User: The target is the xRRM domain of mouse La-related protein 7.

Target: QFVTGVIVKIVSGEPLPGRKQVKDILATISEVVYIDLLEGDTECHARFKTPEDAQAVMNAQTEIRKKHSWNLEVLSGDHEQRYWQKILVDRQAKLNQPREKKRGTEKLITKAEK

Starting antibody Fv: VH: QVQLQESGPGLVKPSETLSLTCTVSGFSVSSYDNHWVRQAPGKGLEWLGVIYSDGETVYNTPFTSRLTISVDTSKNQFSLKLSSVTAADTAVYYCAREKHGYFDHWGQGTLVTVSS VL: EIVLTQSPDFQSVTPKEKVTITCRASQSVSTYLHWYQQKPDQSPKLLIKHAEFLMSGIPSRFSGSGSGTDFTLTINSLEAEDAATYYCQQSYSSPWTFGQGTKLEIK

Predicted starting complex, target first:
Amino acid sequence: QFVTGVIVKIVSGEPLPGRKQVKDILATISEVVYIDLLEGDTECHARFKTPEDAQAVMNAQTEIRKKHSWNLEVLSGDHEQRYWQKILVDRQAKLNQPREKKRGTEKLITKAEK
Amino acid sequence: QVQLQESGPGLVKPSETLSLTCTVSGFSVSSYDNHWVRQAPGKGLEWLGVIYSDGETVYNTPFTSRLTISVDTSKNQFSLKLSSVTAADTAVYYCAREKHGYFDHWGQGTLVTVSS
Amino acid sequence: EIVLTQSPDFQSVTPKEKVTITCRASQSVSTYLHWYQQKPDQSPKLLIKHAEFLMSGIPSRFSGSGSGTDFTLTINSLEAEDAATYYCQQSYSSPWTFGQGTKLEIK
């Protein structure tokens, strides 16, 4: 499940358009697997299937920044691992784990790394 | 309205444990990463640590043996305990909500004085 | 640990002048650098996130720039209410750190 180099972080000074609009804009370049955006937030994450798809979007950053005033960055290192850990913890919670959500973050991050 | 409010004793004796609670409203304590930051009188800001939305904690290196951050989701609170305090721990203590790596909301701060 | 060094530590400034405050990181923090304003007896107030994005409600005379190790906060045409201490903060790597602060006063 953990794929390196497929998470693009988008930062704006203004609330981002809806999840569909962000997805549509990026999809003109590469197919988007998922847009992780809370309504009204100024930042979000976009997930791509392959690192090449994410890099194609990054190669278009100058035009995206000119048109939409977004900063784009492919997550790496600790930020990438922490973000994947949040995805895995959210998925675990949806599988109806016991109500006492608990610390498994370090263990889950380790599993995602391996 | 997002609000954070620190509470706890303003005076703590040396060698004892400093204990503070941050009560949050306008958001669920378990939906964000929440931090403690302190500021000694006349000095700069010092990051103490975080409790992540999943309950994991990370502490600044000098505090790893003395600091515990915990959460009580039923009361929408998170707390700080700092053991074995000295006069050097006298500071204003802030709780703060993190969003995307920055602190978008802060409590008003509470002064804790460590004195005999 | 990433050390953030601000310059200057203190500056006395005439109203209407342009003020530049710098923050230099001991290693790259990419754009995970944020700026805060703190007035006496108040909590810090977030001004700029991710090096350059001005928070809602902050006057447009404030701006930020930089990436990697060198960052700048600029106040175009200083106003009396801008007298405060300014801090940069990085969220690139744990432990998160703040700069030592820059105090601005009005001449």
């Amino acid at each position: 499940q953990f794929v390196t180099g497929v998470i693009v972080k988008i930062v704006s000074g203004e609330p981002l358009p809806g999840r569909k609009q962000v997805k549509d804009i990026l999809a003109t370049i590469s197919e988007v697997v998922y847009i992780d955006l809370l309504e009204g937030d100024t930042e979000c994450h976009a997930r791509f299937k392959t690192p090449e798809d994410a890099q194609a979007v990054m190669n278009a950053q100058t035009e995206i920044r000119k048109k939409h005033s977004w900063n784009l960055e492919v997550l790496s290192g600790d930020h990438e691992q922490r973000y994947w850990q949040k995805i895995l913890v959210d998925r675990q919670a949806k599988l109806n784990q016991p109500r006492e959500k608990k610390r498994g973050t370090e263990k889950l991050i380790t599993k995602a790394e391996k | 309205q997002v609000q954070l409010q620190e509470s706890g004793p303003g005076l703590v004796k040396p060698s004892e444990t400093l204990s503070l609670t941050c009560t949050v409203s306008g958001f669920s304590v378990s939906s964000y990463d929440n931090h403690w930051v302190r500021q000694a009188p006349g000095k700069g800001l010092e990051w103490l640590g975080v409790i992540y939305s999943d309950g994991e904690t990370v502490y600044n290196t000098p505090f790893t043996s003395r600091l515990t951050i915990s959460v009580d989701t039923s009361k929408n609170q998170f707390s700080l305990k700092l053991s074995s305090v000295t006069a050097a721990d006298t500071a204003v203590y802030y709780c703060a909500r993190e969003k995307h790596g920055y602190f978008d909301h802060w409590g008003q701060g509470t002064l804790v004085t460590v004195s005999s | 640990e990433i050390v953030l060094t601000q310059s200057p530590d203190f500056q006395s400034v005439t109203p209407k002048e342009k003020v530049t405050i710098t923050c230099r990181a001991s290693q790259s923090v990419s754009t995970y650098l944020h700026w805060y304003q703190q007035k006496p007896d108040q909590s810090p107030k977030l001004l700029i996130k991710h090096a350059e994005f001005l928070m809602s409600g902050i006057p447009s005379r404030f701006s930020g720039s930089g990436s990697g190790t060198d960052f700048t906060l600029t106040i175009n045409s200083l106003e009396a209410e801008d007298a405060a201490t300014y801090y940069c903060q990085q969220s690139y790597s744990s432990p998160w750190t703040f700069g030592q602060g820059t105090k601005l006063e009005i001449k």

All structures and binding outcomes here are computed predictions, not measurements.

With each chain numbered sequentially, the first step is heavy-chain S53Y+E56S plus light-chain E52F. Only Glu52 has steady contacts, bonding to target Arg65 and Asn71. Is this predicted to strengthen or weaken binding?

Model: It is predicted to strengthen it slightly, making this the incumbent, the design to build on. Heavy-chain Tyr53 lies against target Lys86 and Val89 and hydrogen-bonds to Asp90, while light-chain Phe52 rests on target Asn71. Added packing may outweigh the lost polar bonds.

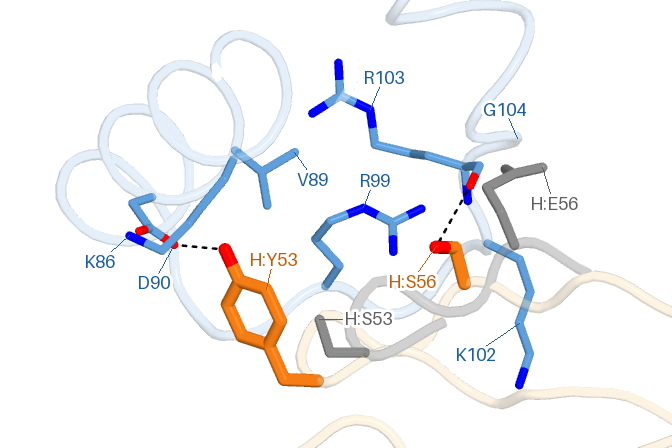
Heavy-chain S53Y+E56S near target Lys86, Val89 and Asp90, with old side chains gray, new ones orange and target residues blue. Here and below, any dashes link polar atoms that lie close in one sampled model; the text counts only contacts that most of the models share.

User: Heavy-chain Tyr102 hydrogen-bonds to target Glu43; light-chain Phe52 and Phe53 together cover target Val11, Ser12, Gly13 and Asn71. What does heavy-chain Y102K plus light-chain F52N+F53H do to affinity?

Model: It lowers predicted affinity sharply. No reliable pose emerges, so blaming the lost aromatic packing is an inference.

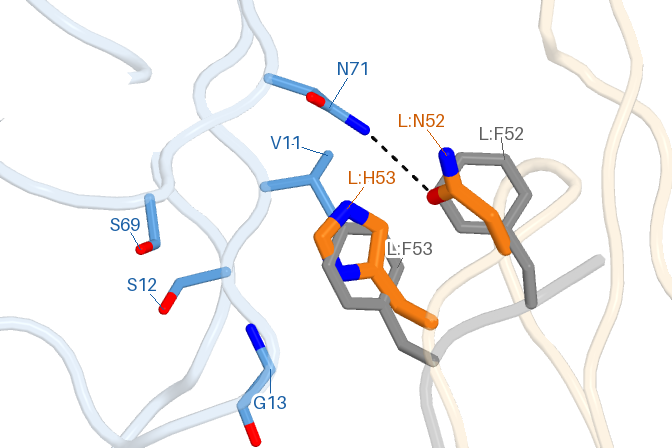
Light-chain F52N+F53H near target Val11 and Asn71.

User: Is heavy-chain G55Y plus light-chain K49H+H50N worse than the incumbent? Gly55 has no steady partner, Lys49 bonds to target Ser12, Thr42 and Glu43, and His50 meets target Val11 and Glu43.

Model: Yes, it is predicted to be far worse, with no dependable pose. Losing the salt bridge to Glu43 may contribute.

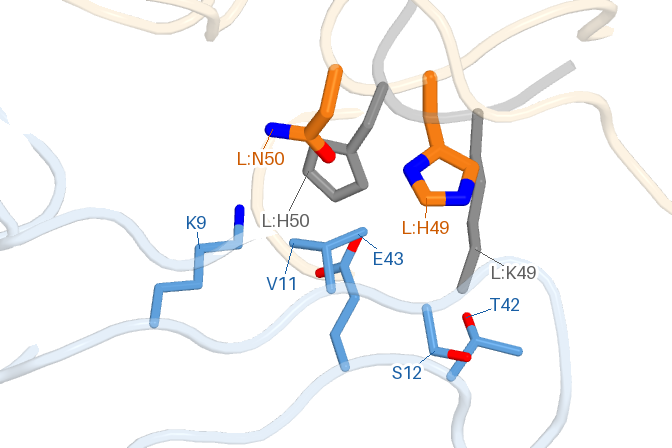
Light-chain K49H+H50N near target Val11, Thr42 and Glu43.

User: Does heavy-chain Y52E plus light-chain S30G+S94T hurt binding? Only Ser30 has a steady contact, hydrogen-bonding to target Glu73.

Model: Yes, it hurts predicted binding. No new residue engages, the pose shifts, and heavy-chain Lys99 and Tyr102 lose their bonds to target Asp41 and Glu43. No single replacement can be blamed.

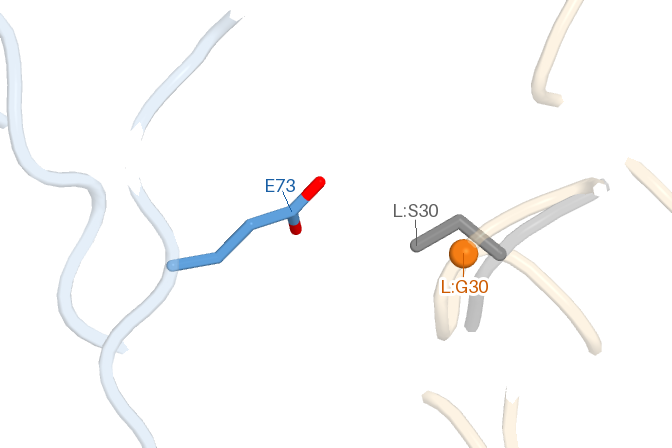
Light-chain S30G near target Glu73.

User: Heavy-chain Asp54 touches target Val89, while heavy-chain Lys99 and His100 bond to target Asp41. Does D54Q+K99G+H100K undermine what the incumbent does well?

Model: Yes, it severely undermines predicted binding, leaving no credible pose. Disrupted pairing with Asp41 is a plausible cause.

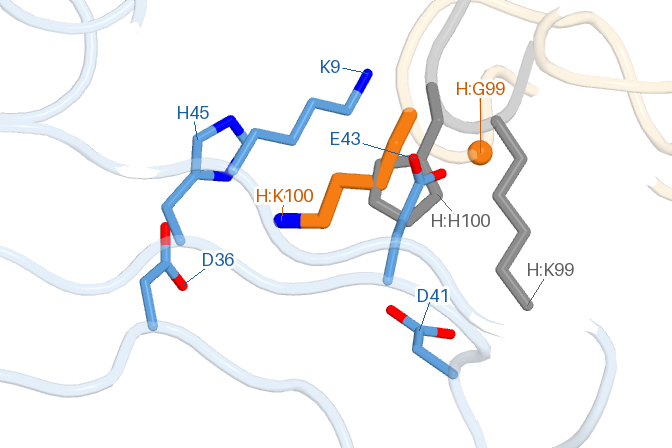
Heavy-chain K99G+H100K near target Asp41 and Glu43.

User: Can heavy-chain D54Q plus light-chain H50K+S91Y out-bind the incumbent? Asp54 touches target Val89, His50 meets target Val11 and Glu43, and Ser91 grazes target His79.

Model: No, it is predicted to roughly tie, so the incumbent stays. Gln54 keeps Val89, Lys50 keeps Val11 and bonds to target Asn71 and Glu73, and Tyr91 engages His79. Lost hydrogen bonds, including those to Glu43, may cancel the gains.

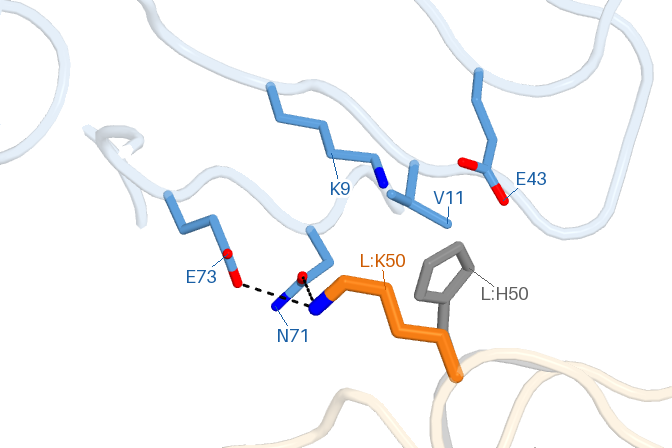
Light-chain H50K near target Glu43, Asn71 and Glu73.

User: Is heavy-chain G55Q plus light-chain Y32D+K49H predicted to strengthen or weaken binding? Gly55 is unengaged, Tyr32 lies against target Glu73 and His79, and Lys49 holds target Ser12, Thr42 and Glu43.

Model: It is predicted to weaken it greatly, with no trustworthy pose. Adding an acid near Glu73 and removing a positive charge near Glu43 could both be unfavorable.

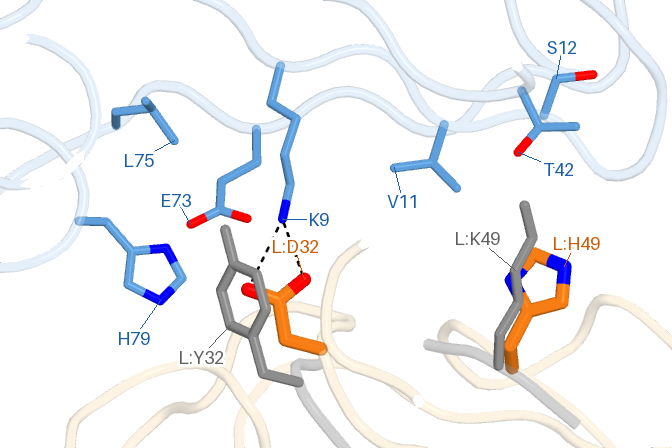
Light-chain Y32D+K49H near target Thr42, Glu73 and His79.

User: Light-chain Ser30 hydrogen-bonds to target Glu73. What does S30N do to affinity?

Model: Nothing meaningful; predicted affinity holds steady and the incumbent remains. Asn30 only brushes Glu73, while heavy-chain Ser30 and Ser31 gain bonds to the target backbone. The original bond seems dispensable or compensated.

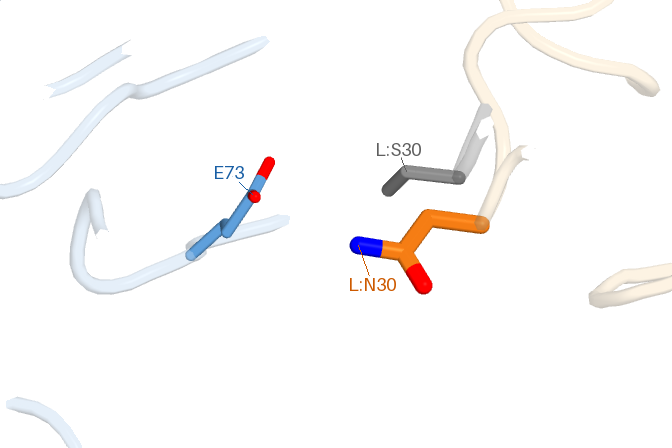
Light-chain S30N near target Glu73.

User: Is light-chain T31Y+Y32N+F53H worse than the incumbent? Thr31 skims target Asn71 and Glu73, Tyr32 meets target Glu73 and His79, and Phe53 covers the target's Val11 patch.

Model: Yes, predicted binding is much worse, and the pose is uncertain. Losing the packing of Tyr32 and Phe53 may be responsible.

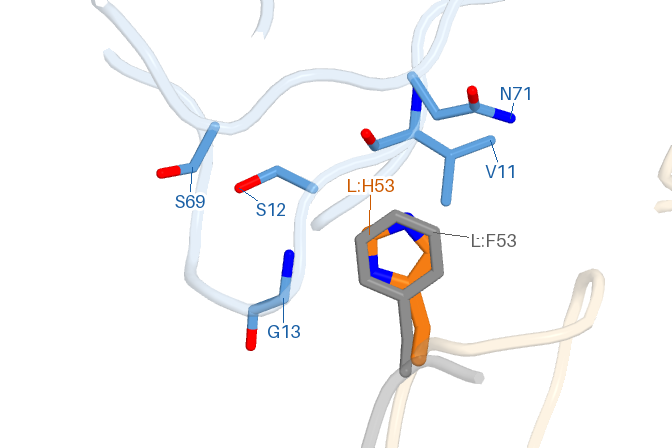
Light-chain F53H near target Val11, Ser12 and Gly13.

User: Heavy-chain Tyr102 hydrogen-bonds to target Glu43. Does Y102R hurt binding?

Model: No, predicted binding is essentially unchanged, and the incumbent stands. Arg102 forms a salt bridge with Glu43, but the pose shifts and heavy-chain Lys99 loses its bridge to target Asp41. These and other exchanges apparently balance.

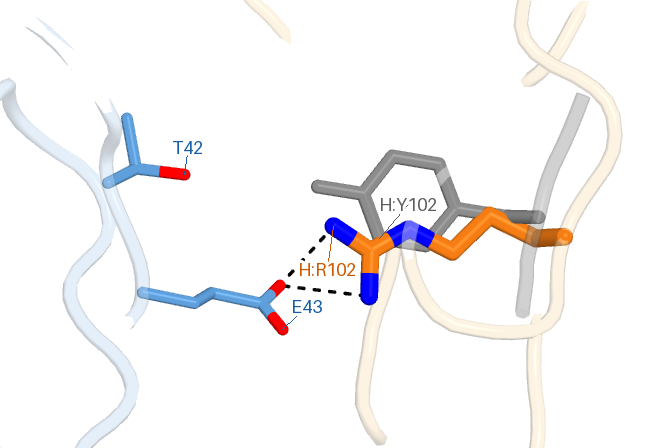
Heavy-chain Y102R near target Thr42 and Glu43.

User: Heavy-chain Asp54 rests against target Val89. Can D54E out-bind the incumbent?

Model: Yes, by a large predicted margin, and it becomes the incumbent. Glu54 keeps Val89 and forms a salt bridge with target Arg82, as Asp54 does in the starting design. The longer side chain probably restores that pairing. The pose also shifts, bringing heavy-chain Tyr32 against target Glu113.

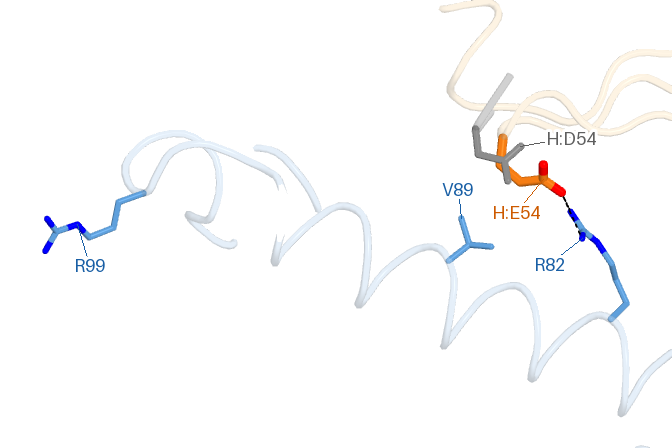
Heavy-chain D54E near target Arg82 and Val89.

User: Heavy-chain Tyr53 contacts target Lys86, Val89 and Asp90. Does Y53S undermine the incumbent?

Model: Yes, it undermines predicted binding. Ser53 makes no lasting contact, and the packing against target Glu113 disappears. Serine seems too short to replace the ring in this setting.

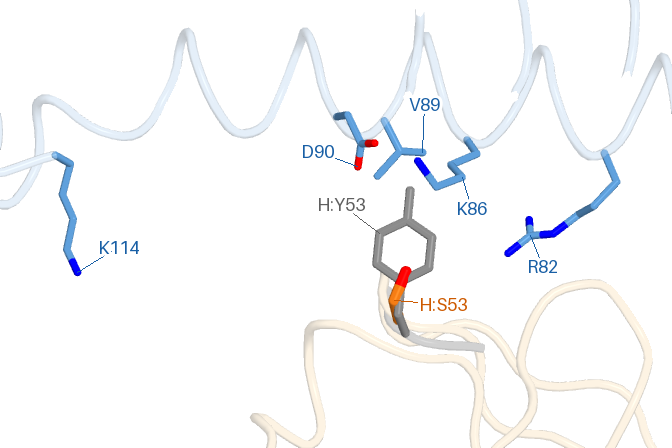
Heavy-chain Y53S near target Lys86, Val89 and Asp90.

User: Is heavy-chain Y53S+V58H+G101D predicted to strengthen or weaken binding? Tyr53 has those same contacts; Val58 and Gly101 have no steady ones.

Model: It is predicted to strengthen it, giving a new incumbent. Asp101 forms a salt bridge with target Lys9 and touches His79, despite the target's like-charged Glu43 nearby. Ser53 grazes target Lys86, and His58 stays unengaged. In the shifted pose, light-chain Thr31 bonds to target Asn71 and Glu73, and light-chain Ser94 to target Asp78. Since Y53S alone is unfavorable, Asp101 is the likeliest contributor, though no variant isolates it.

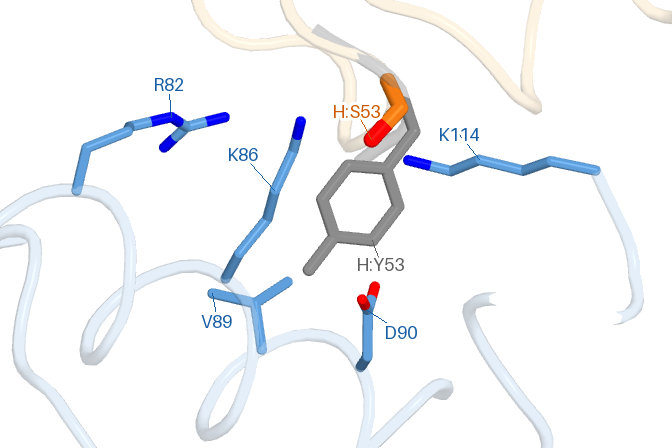
Heavy-chain Y53S near target Arg82, Lys86 and Val89.

User: What does heavy-chain D33Y+H100K+D101K do to affinity? Asp33 brushes target Arg82, His100 meets target Asp41 and Glu43, and Asp101 pairs with target Lys9.

Model: It lowers predicted affinity steeply, without a reliable pose. Reversing the charge facing Lys9 may contribute, as may losing His100.

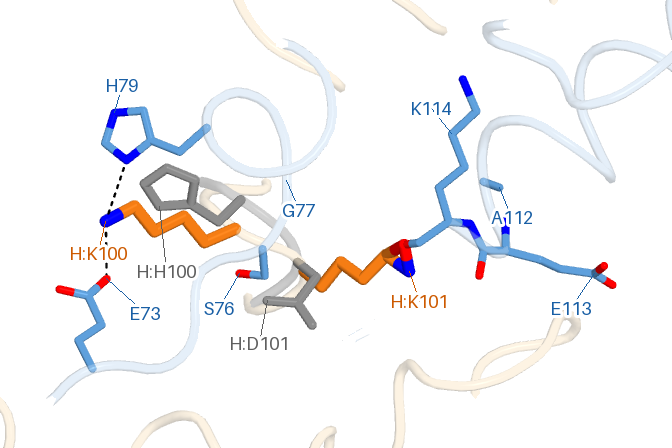
Heavy-chain H100K+D101K with target Glu73, His79 and Glu113, the old binder overlaid on the new pose.

User: Which design is best overall?

Model: The one carrying heavy-chain D54E+E56S+V58H+G101D and light-chain E52F. It is predicted to bind far better than the start, with a confidently modelled interface.

Final design: VH: QVQLQESGPGLVKPSETLSLTCTVSGFSVSSYDNHWVRQAPGKGLEWLGVIYSEGSTHYNTPFTSRLTISVDTSKNQFSLKLSSVTAADTAVYYCAREKHDYFDHWGQGTLVTVSS VL: EIVLTQSPDFQSVTPKEKVTITCRASQSVSTYLHWYQQKPDQSPKLLIKHAFFLMSGIPSRFSGSGSGTDFTLTINSLEAEDAATYYCQQSYSSPWTFGQGTKLEIK

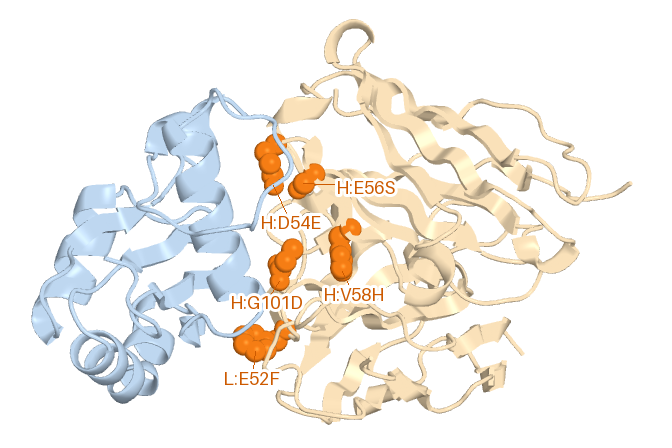
The final complex, with the target pale blue, the binder pale orange and side chains differing from the start as orange spheres.

User: What does this target want from a binder?

Model: The predictions favor hydrogen-bond donors and positive charge around target Asp41 and Glu43, supplied by heavy-chain His100 and Tyr102 and light-chain Lys49. They favor aromatic rings at light-chain 32, against target Glu73 and His79, and light-chain 53, over target Val11 to Gly13. An acid at heavy-chain 101 appears to suit target Lys9.

Glutamate at heavy-chain 54 gives the clearest single predicted gain, although its bridge to target Arg82 is not among the final contacts; heavy-chain Tyr52 lies against that residue instead.

Light-chain 30 tolerates asparagine, and heavy-chain 102 arginine. The predictions argue against stripping the light-chain aromatics, replacing light-chain Lys49 with histidine, or putting lysine at heavy-chain 100 to 102, though each warning rests on combined replacements.